Researcher: The target is a RelE/StbE family addiction module toxin from Parabacteroides: MQVVWLDEAKVLFKEAISFGFLAFGEKAVIRFVDEVQRTNERLSVFPRLGKIEPALRGLKREYRSLVVHKNYKVIYYIDDDMVFIASFWSTRCNPNSLRSGIKKIR

The starting nanobody is: EVQLVESGGRLVRTGGSLRLSCAASGSPLTRYTTGWFRQAPGKEREVVALILVVGTIKWHADFVKGRFTISRDNAKNTVYLQMNSLKPEDTAVYYCAAYDSRTDDWYWGQGTQVTVSS

Structure prediction before any mutation:
Amino acid sequence: MQVVWLDEAKVLFKEAISFGFLAFGEKAVIRFVDEVQRTNERLSVFPRLGKIEPALRGLKREYRSLVVHKNYKVIYYIDDDMVFIASFWSTRCNPNSLRSGIKKIR
Amino acid sequence: EVQLVESGGRLVRTGGSLRLSCAASGSPLTRYTTGWFRQAPGKEREVVALILVVGTIKWHADFVKGRFTISRDNAKNTVYLQMNSLKPEDTAVYYCAAYDSRTDDWYWGQGTQVTVSS
């Protein structure tokens, strides 16, 4: 199953990479990127691996989440035999911010 | 194992443009996180831009954002760095690099000198 990253998810992931270079250095960032890559591959084979995201109940789409790193998770949905990564979310952020951001996608 | 050869570095004036190329052999670049790094005399090497395997996502360091663009031509197995609005601070040896997550190894080119004059 193809995995597609939406623009907001790409932006947030790139911001996490930039923060990682400042805070933790090159080696930590490359391992982090590798973890995200492995998660992407797992979702391509097991698209329902992530749990239904409680903070996003009642929205038009069924959003799922999967922890990628101790401080980050991917937020995604399945449509037409594809996985769409809708957000790359820091688990230290307020879930209401996540919900507001997701509502703006569609 | 991948081998990388950079080219295109030269002397340019402030405000000018330059395109660096990195031709790869031995393995497809699509298998690696690839990127451009630079090192000015007396300074530590710093990352300029990356193309990630995941989603073919392109990342650029803040100090080059809007001025430099990384790209890849899979048919030519070549990664590029388009450098616009060059500043004297961009003077450095530029290195192409590829990271193999399976072996935790980096492969580096020999570097190409970019010099930006006032």

How does it sit, numbering each chain sequentially?

Modeller: Every structure and outcome here is predicted, with no binding measurements behind it. The site is mostly helical. In the binder's CDR2, Leu50, Leu52, Ile57 and Trp59 cover a patch including target Trp5, Phe13, Ile17, Phe21 and Val33. CDR3 meets target Ile30 and Asp34, while the framework reaches target Phe21 and Glu26.

Researcher: Taking that binder as the parent, what's the outcome of threonine in place of Val53?

Modeller: A predicted reduction in binding. This CDR2 residue still rests against target Gln37 and adds a hydrogen bond to it, which perhaps fails to repay stripping water from the hydroxyl.

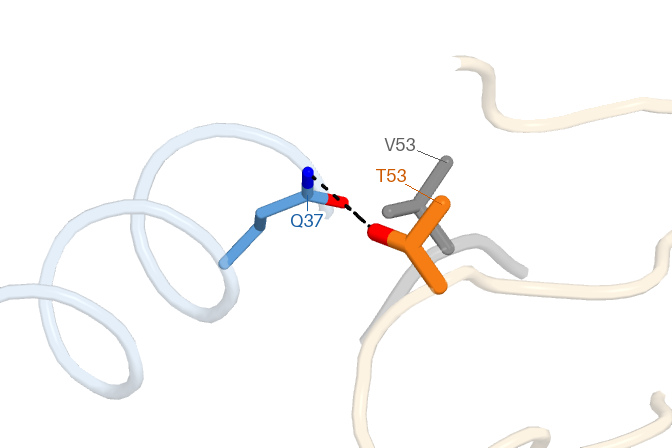
Threonine in place of Val53 beside target Gln37, with the old side chain gray, the new orange and target residues blue. These views use one predicted model apiece and draw its polar contacts as dashes; a bond that most other predictions lack is treated as absent in the text.

Researcher: Would tryptophan in place of Lys58, with tyrosine in place of Ser101, leave binding unaffected?

Modeller: No, predicted binding drops sharply, and no reliable pose emerges. In the parent, Lys58 only grazes target Lys14, while CDR3's Ser101 hydrogen-bonds to target Asp34. Either new ring could be responsible.

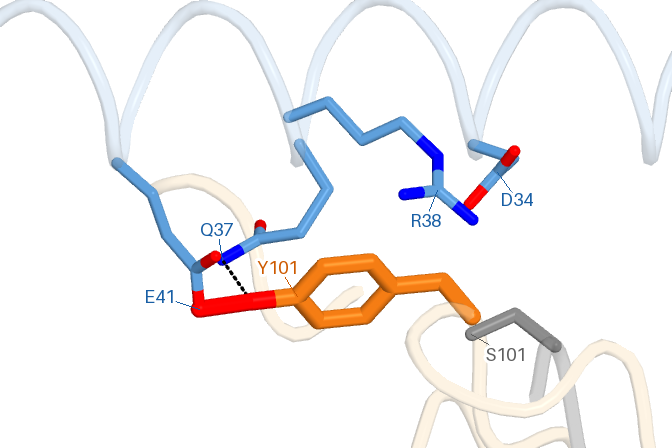
Tyrosine in place of Ser101, with target Asp34, Gln37, Arg38 and Glu41.

Researcher: Does the design with leucine in place of Lys58 outperform the parent?

Modeller: It does in the predictions, and becomes the parent. Either CDR2 side chain merely brushes target Lys14, but binder Val54 gains contact with target Val36, so the benefit may be indirect.

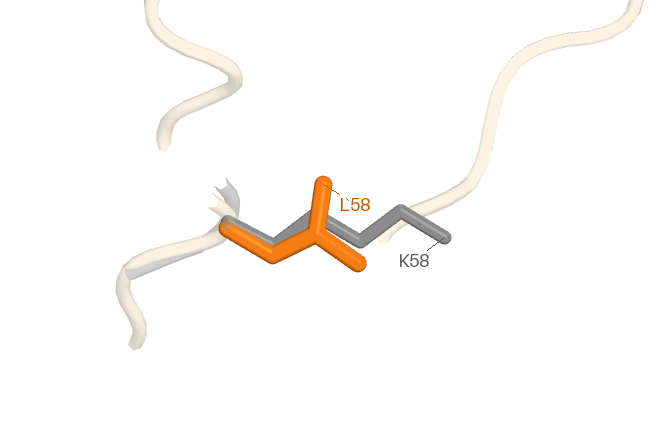
Leucine in place of Lys58, with no target residue near enough to draw.

Researcher: What happens with proline in place of Val54, methionine in place of Tyr99 and isoleucine in place of Ser101?

Modeller: Predicted binding deteriorates. CDR2's Val54 touches target Trp5, Phe13, Val36, Gln37 and Asn40; proline keeps only Asn40. In CDR3, methionine retains target Ile30 and adds Asp34, while isoleucine trades target Asp34 and a backbone hydrogen bond with Arg38 for Gln37. Lost packing may matter, but no mutation is isolated.

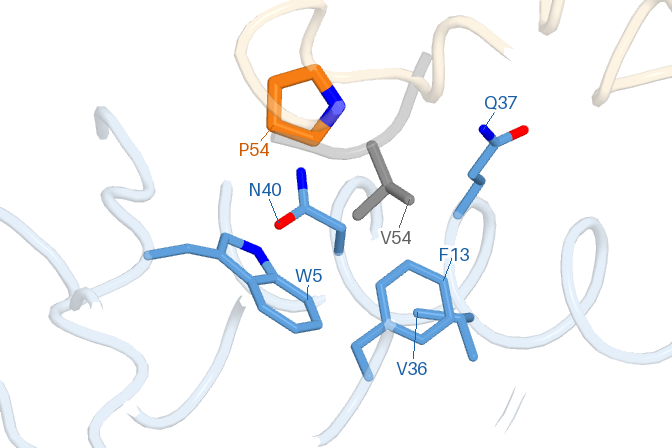
Proline in place of Val54, with target Trp5, Phe13, Val36, Gln37 and Asn40.

Researcher: Do serine in place of Thr30, asparagine in place of Thr33 and arginine in place of Val53 make the binder less effective?

Modeller: Yes, far less, as modelled. In CDR1, position 30 has no stable contact either way, and position 33 stays marginal. Arginine keeps target Gln37 and adds a salt bridge to Glu41, while binder Val54 loses target Asn40. These contacts hardly explain so large a drop.

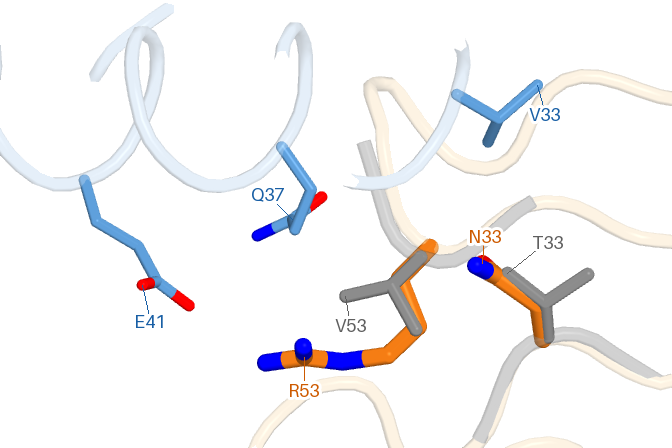
Arginine in place of Val53 and asparagine in place of Thr33, with target Val33, Gln37 and Glu41.

Researcher: Give a verdict on phenylalanine in place of Leu52: tighter, looser or the same?

Modeller: Much looser, by prediction. This CDR2 residue keeps target Val33 but exchanges Phe13 for Ile17, and binder Val54 loses target Asn40. Both side chains are hydrophobic, so the ring's size or shape probably fits poorly.

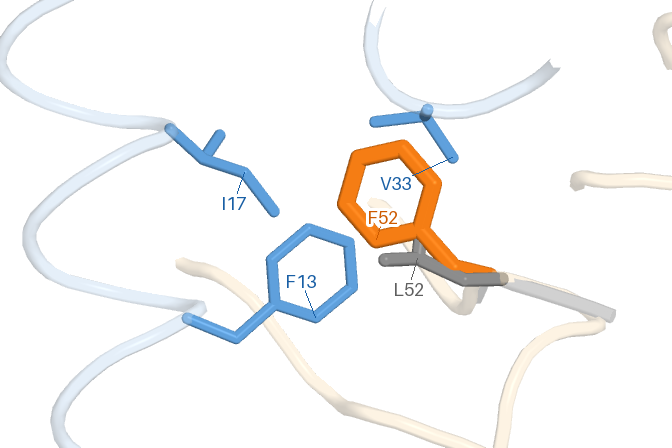
Phenylalanine in place of Leu52, with target Phe13, Ile17 and Val33.

Researcher: What's the outcome of arginine in place of Val53 with aspartate in place of Gly55?

Modeller: A predicted improvement, and both carry forward. Glycine in CDR2 scarcely reaches the target, whereas aspartate lies against target Trp5, hydrogen-bonds to its backbone and pairs with Lys10. Arginine adds a salt bridge to target Glu41. Binder Val54 loses target Asn40 but gains a backbone hydrogen bond with Gln37. Complementary charges plausibly help, though the credit belongs to the pair.

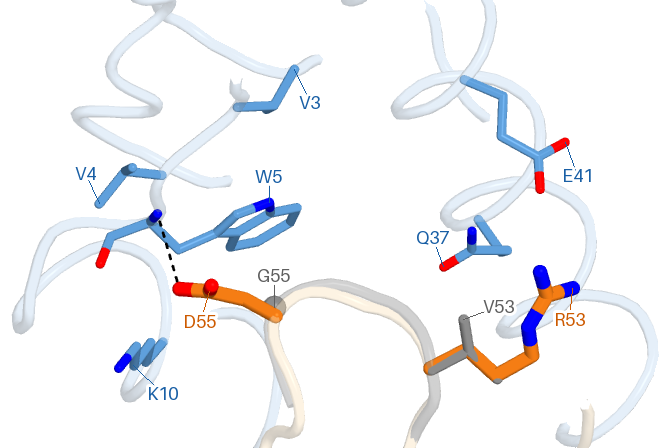
Aspartate in place of Gly55 and arginine in place of Val53, with target Trp5, Lys10, Gln37 and Glu41.

Researcher: Is binding unaffected by alanine in place of Val54 plus glutamate in place of Ile57?

Modeller: No, it is expected to fall steeply, and the binder cannot be placed with confidence. Both original CDR2 residues contact target Trp5 and Phe13. Shrinking one and charging the other probably leaves those rings poorly covered.

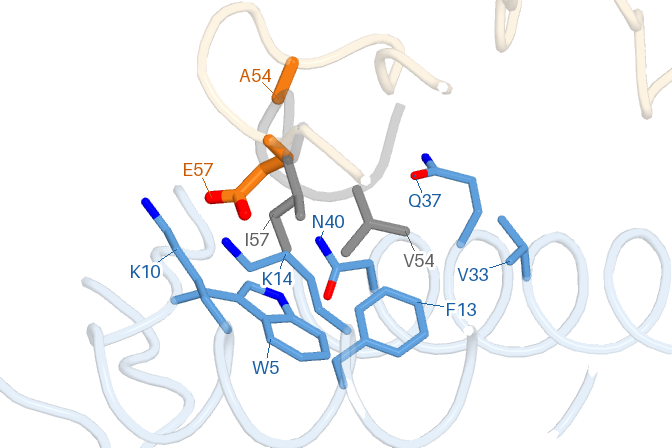
Alanine in place of Val54 and glutamate in place of Ile57, laid onto the parent's pose near target Trp5, Lys10 and Phe13.

Researcher: Does tyrosine in place of Leu50 beat the parent?

Modeller: No, it is predicted to underperform badly. Leucine sits against target Phe21, while tyrosine yields no dependable pose. Crowding or a buried hydroxyl could be the cause.

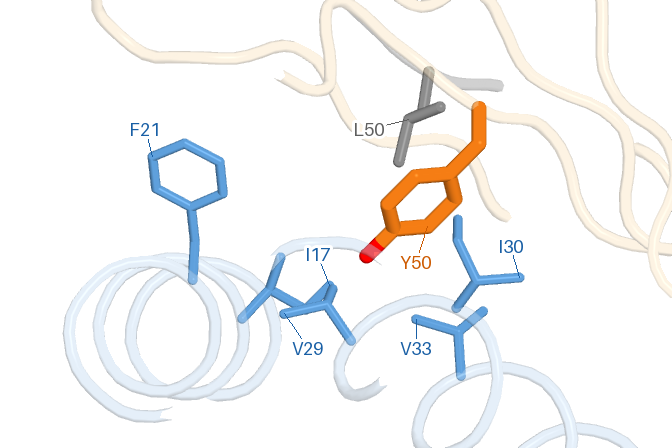
Tyrosine in place of Leu50, with target Ile17, Phe21, Ile30 and Val33.

Researcher: What happens with serine in place of Thr30 and glycine in place of Asp55?

Modeller: Computed binding weakens. Position 30 still has no lasting contact, glycine gives up target Trp5 and Lys10, and binder Val54 leaves target Trp5, Phe13 and Val36. New contacts elsewhere with target Ile30 and Gln37 apparently fail to compensate.

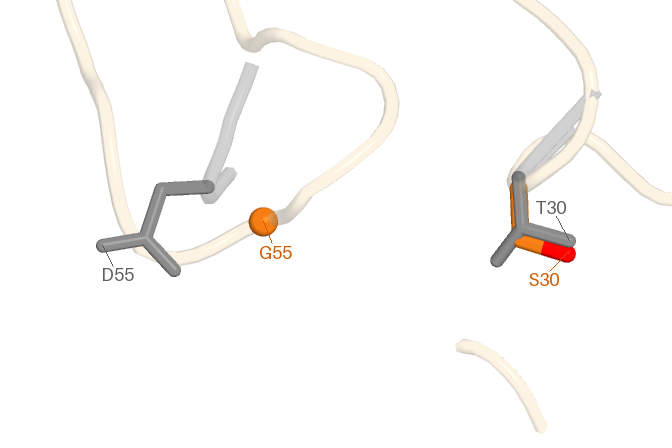
Glycine in place of Asp55 and serine in place of Thr30, with the parent laid onto the new pose.

Researcher: Does valine in place of Thr33 make the binder less effective?

Modeller: No, about equally effective, as predicted. Both residues only skim the target's Val33, suggesting that the hydroxyl contributes little in this parent.

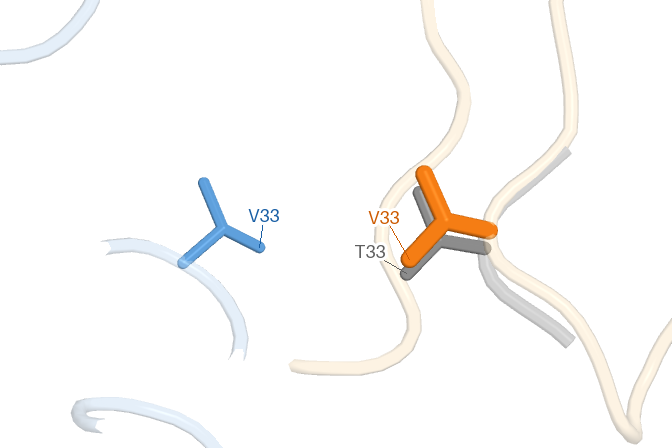
Valine in place of binder Thr33, beside target Val33.

Researcher: Your verdict on glycine in place of Asp55, proline in place of Leu58 and isoleucine in place of Thr103?

Modeller: Looser predicted binding. Position 55 loses target Trp5 and Lys10 and only grazes Gln37. Position 58 stays peripheral, and CDR3's position 103 makes no stable contact either way. Losing aspartate may outweigh gains elsewhere with target Ile17 and Glu26, though proline could also strain the backbone.

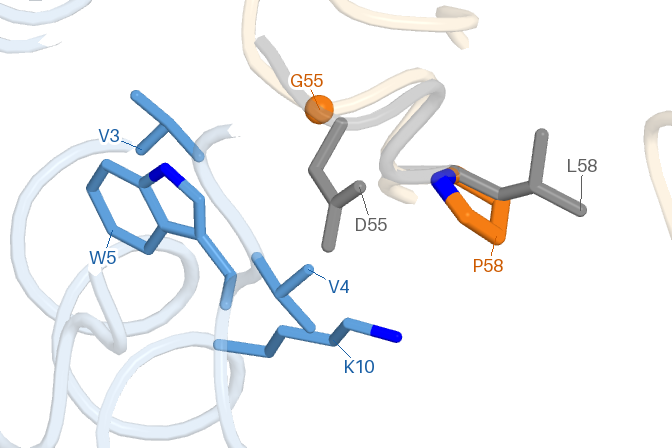
Glycine in place of Asp55 and proline in place of Leu58, with target Trp5 and Lys10.

Researcher: What's the outcome of proline in place of Asp55 with leucine in place of Tyr99?

Modeller: A large predicted reduction. Proline touches target Trp5, Lys10 and Phe13 without aspartate's polar bonds, and position 99 moves from target Ile30 to Asp34. Binder Leu50 loses target Phe21, while binder Asp104 approaches target Asp34, where repulsion may add to the cost.

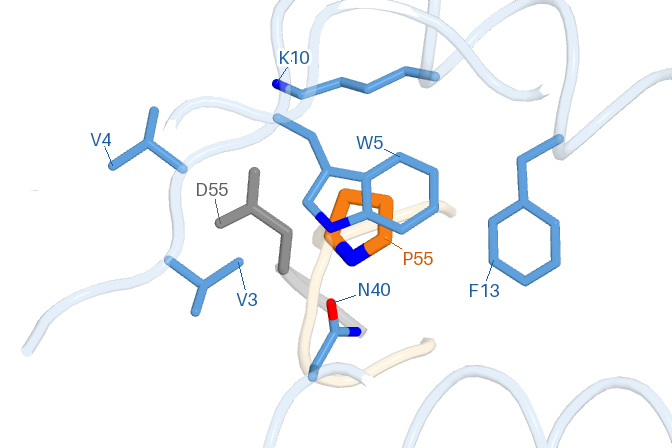
Proline in place of Asp55, with target Trp5, Lys10, Phe13 and Asn40.

Researcher: Would serine in place of Asp55 leave binding unaffected?

Modeller: No, modelled binding drops greatly. Serine still touches target Trp5 but loses the hydrogen bond to its backbone and the salt bridge with Lys10. It is presumably too small to offer much packing in exchange.

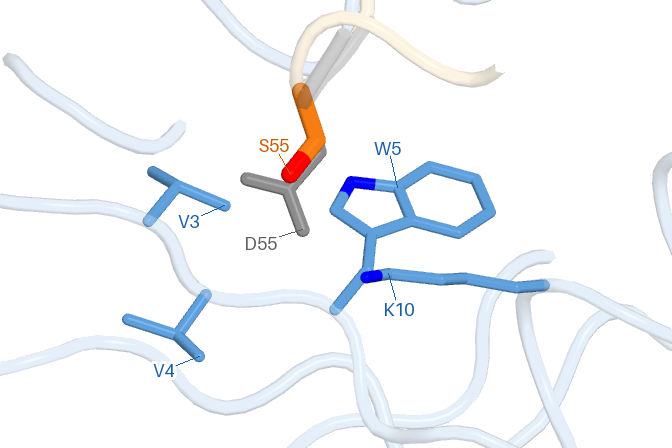
Serine in place of Asp55, with target Val3, Val4, Trp5 and Lys10.

Researcher: Do tryptophan in place of Leu52, glutamate in place of Trp59 and threonine in place of Ser101 improve on the parent?

Modeller: No, predicted binding is far worse, and the pose shifts. Glutamate forfeits Trp59's contacts with target Lys14, Ile17, Ser18 and Phe21. Position 52 leaves target Phe13 for Phe21 and Ile30, while threonine keeps the hydrogen bond to target Asp34 and adds Ile30 and Arg31. Losing Trp59's broad ring is one plausible cause.

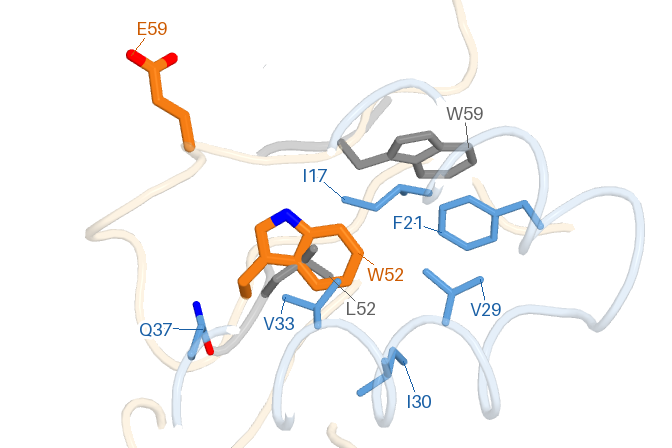
Tryptophan in place of Leu52 and glutamate in place of Trp59, with the parent laid onto the new pose near target Ile17, Phe21 and Ile30.

Researcher: What happens with threonine in place of Leu58?

Modeller: Binding is expected to stay level. Both residues barely reach target Lys14, so a large hydrophobic side chain seems unnecessary here.

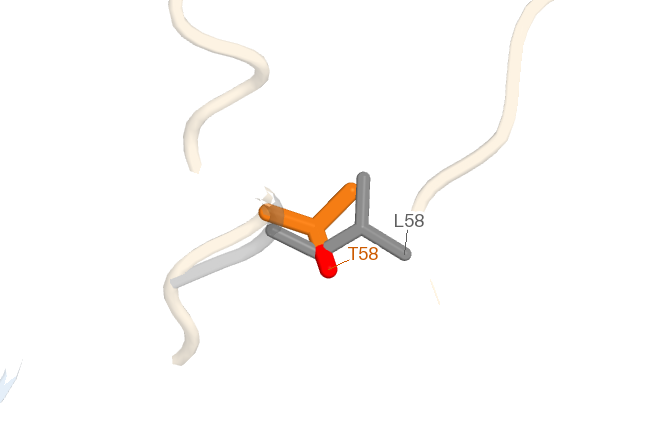
Threonine in place of Leu58, with no target residue near enough to draw.

Researcher: Do isoleucine in place of Asp55, lysine in place of Leu58 and isoleucine in place of Thr103 make the binder less effective?

Modeller: No, more effective by prediction, and this becomes the parent. Ile55 exchanges aspartate's polar bonds for packing against target Trp5, Val36, Gln37 and Asn40, as binder Val54 leaves target Trp5, Phe13 and Val36. Binder Thr33 gains target Ile30 and a hydrogen bond to Gln37. Position 58 stays marginal and 103 has no steady contact, so hydrophobic packing by Ile55 is a likely explanation, though not isolated.

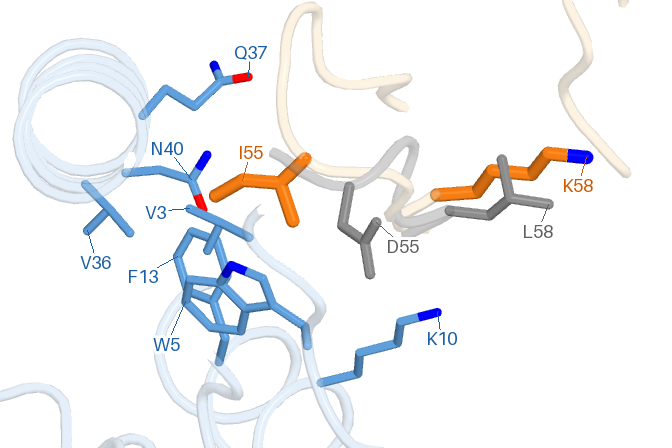
Isoleucine in place of Asp55 and lysine in place of Leu58, with target Trp5, Val36, Gln37 and Asn40.

Researcher: Tighter, looser or the same with lysine in place of Arg53?

Modeller: About the same, as computed. Arginine now forms salt bridges with target Asp34 and Glu41. Lysine keeps the first, plus a backbone hydrogen bond with target Gln37, so either positive residue seems adequate.

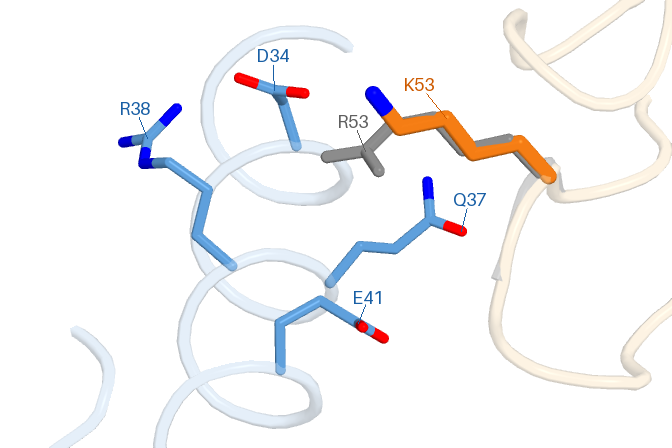
Lysine in place of Arg53, with target Asp34, Gln37, Arg38 and Glu41.

Researcher: What's the outcome of glutamine in place of Asp104?

Modeller: No meaningful predicted shift. This CDR3 position loses its salt bridge with target Arg31. Either that pairing is worth little, or gains elsewhere, such as binder Ile55 meeting target Phe13, offset it.

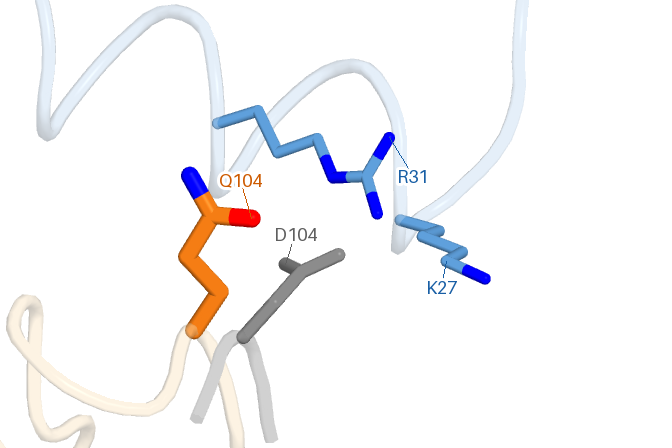
Glutamine in place of Asp104, with target Lys27 and Arg31.

Researcher: Which design is best overall?

Modeller: The one with arginine in place of Val53, isoleucine in place of Gly55 and isoleucine in place of Thr103, with position 58 back to lysine. Its interface is confidently modelled, and it is predicted to bind far better than the start: EVQLVESGGRLVRTGGSLRLSCAASGSPLTRYTTGWFRQAPGKEREVVALILRVITIKWHADFVKGRFTISRDNAKNTVYLQMNSLKPEDTAVYYCAAYDSRIDDWYWGQGTQVTVSS

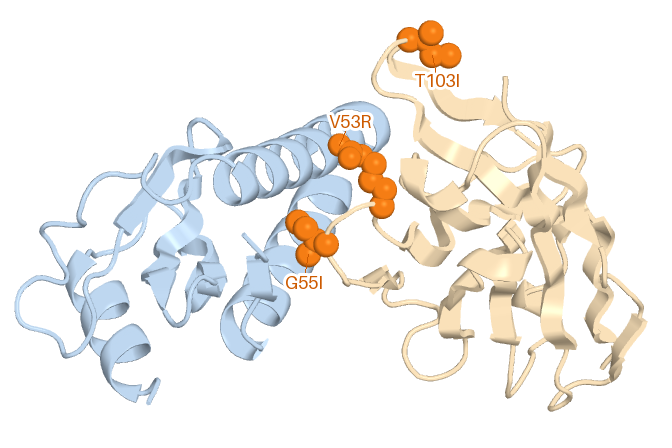
The final complex, with the target pale blue, the binder pale orange and side chains that differ from the start as orange spheres.

Researcher: What does this target want from a binder?

Modeller: The predictions favor a largely hydrophobic CDR2: leucines at 50 and 52 against target Phe21, Phe13 and Val33, Ile57 against target Phe13, and Trp59 spanning target Lys14 to Phe21. Binder Val54 lies along target Gln37 and Asn40, and CDR3's aromatic Tyr99 and Trp106 cover target Ile30.

The better designs combine a positive residue at 53, facing target Asp34 or Glu41, with a residue at 55 that engages the target around Trp5, through aspartate's polar bonds or isoleucine's packing. Binder positions 58 and 104 tolerate some variation.

The predictions disfavor the aromatic replacements at 50 and 52, threonine at 53 and serine at 55. Less certainly, because those mutations come in combinations, they also argue against glycine or proline at 55, alanine or proline at 54, and glutamate at 57 or 59.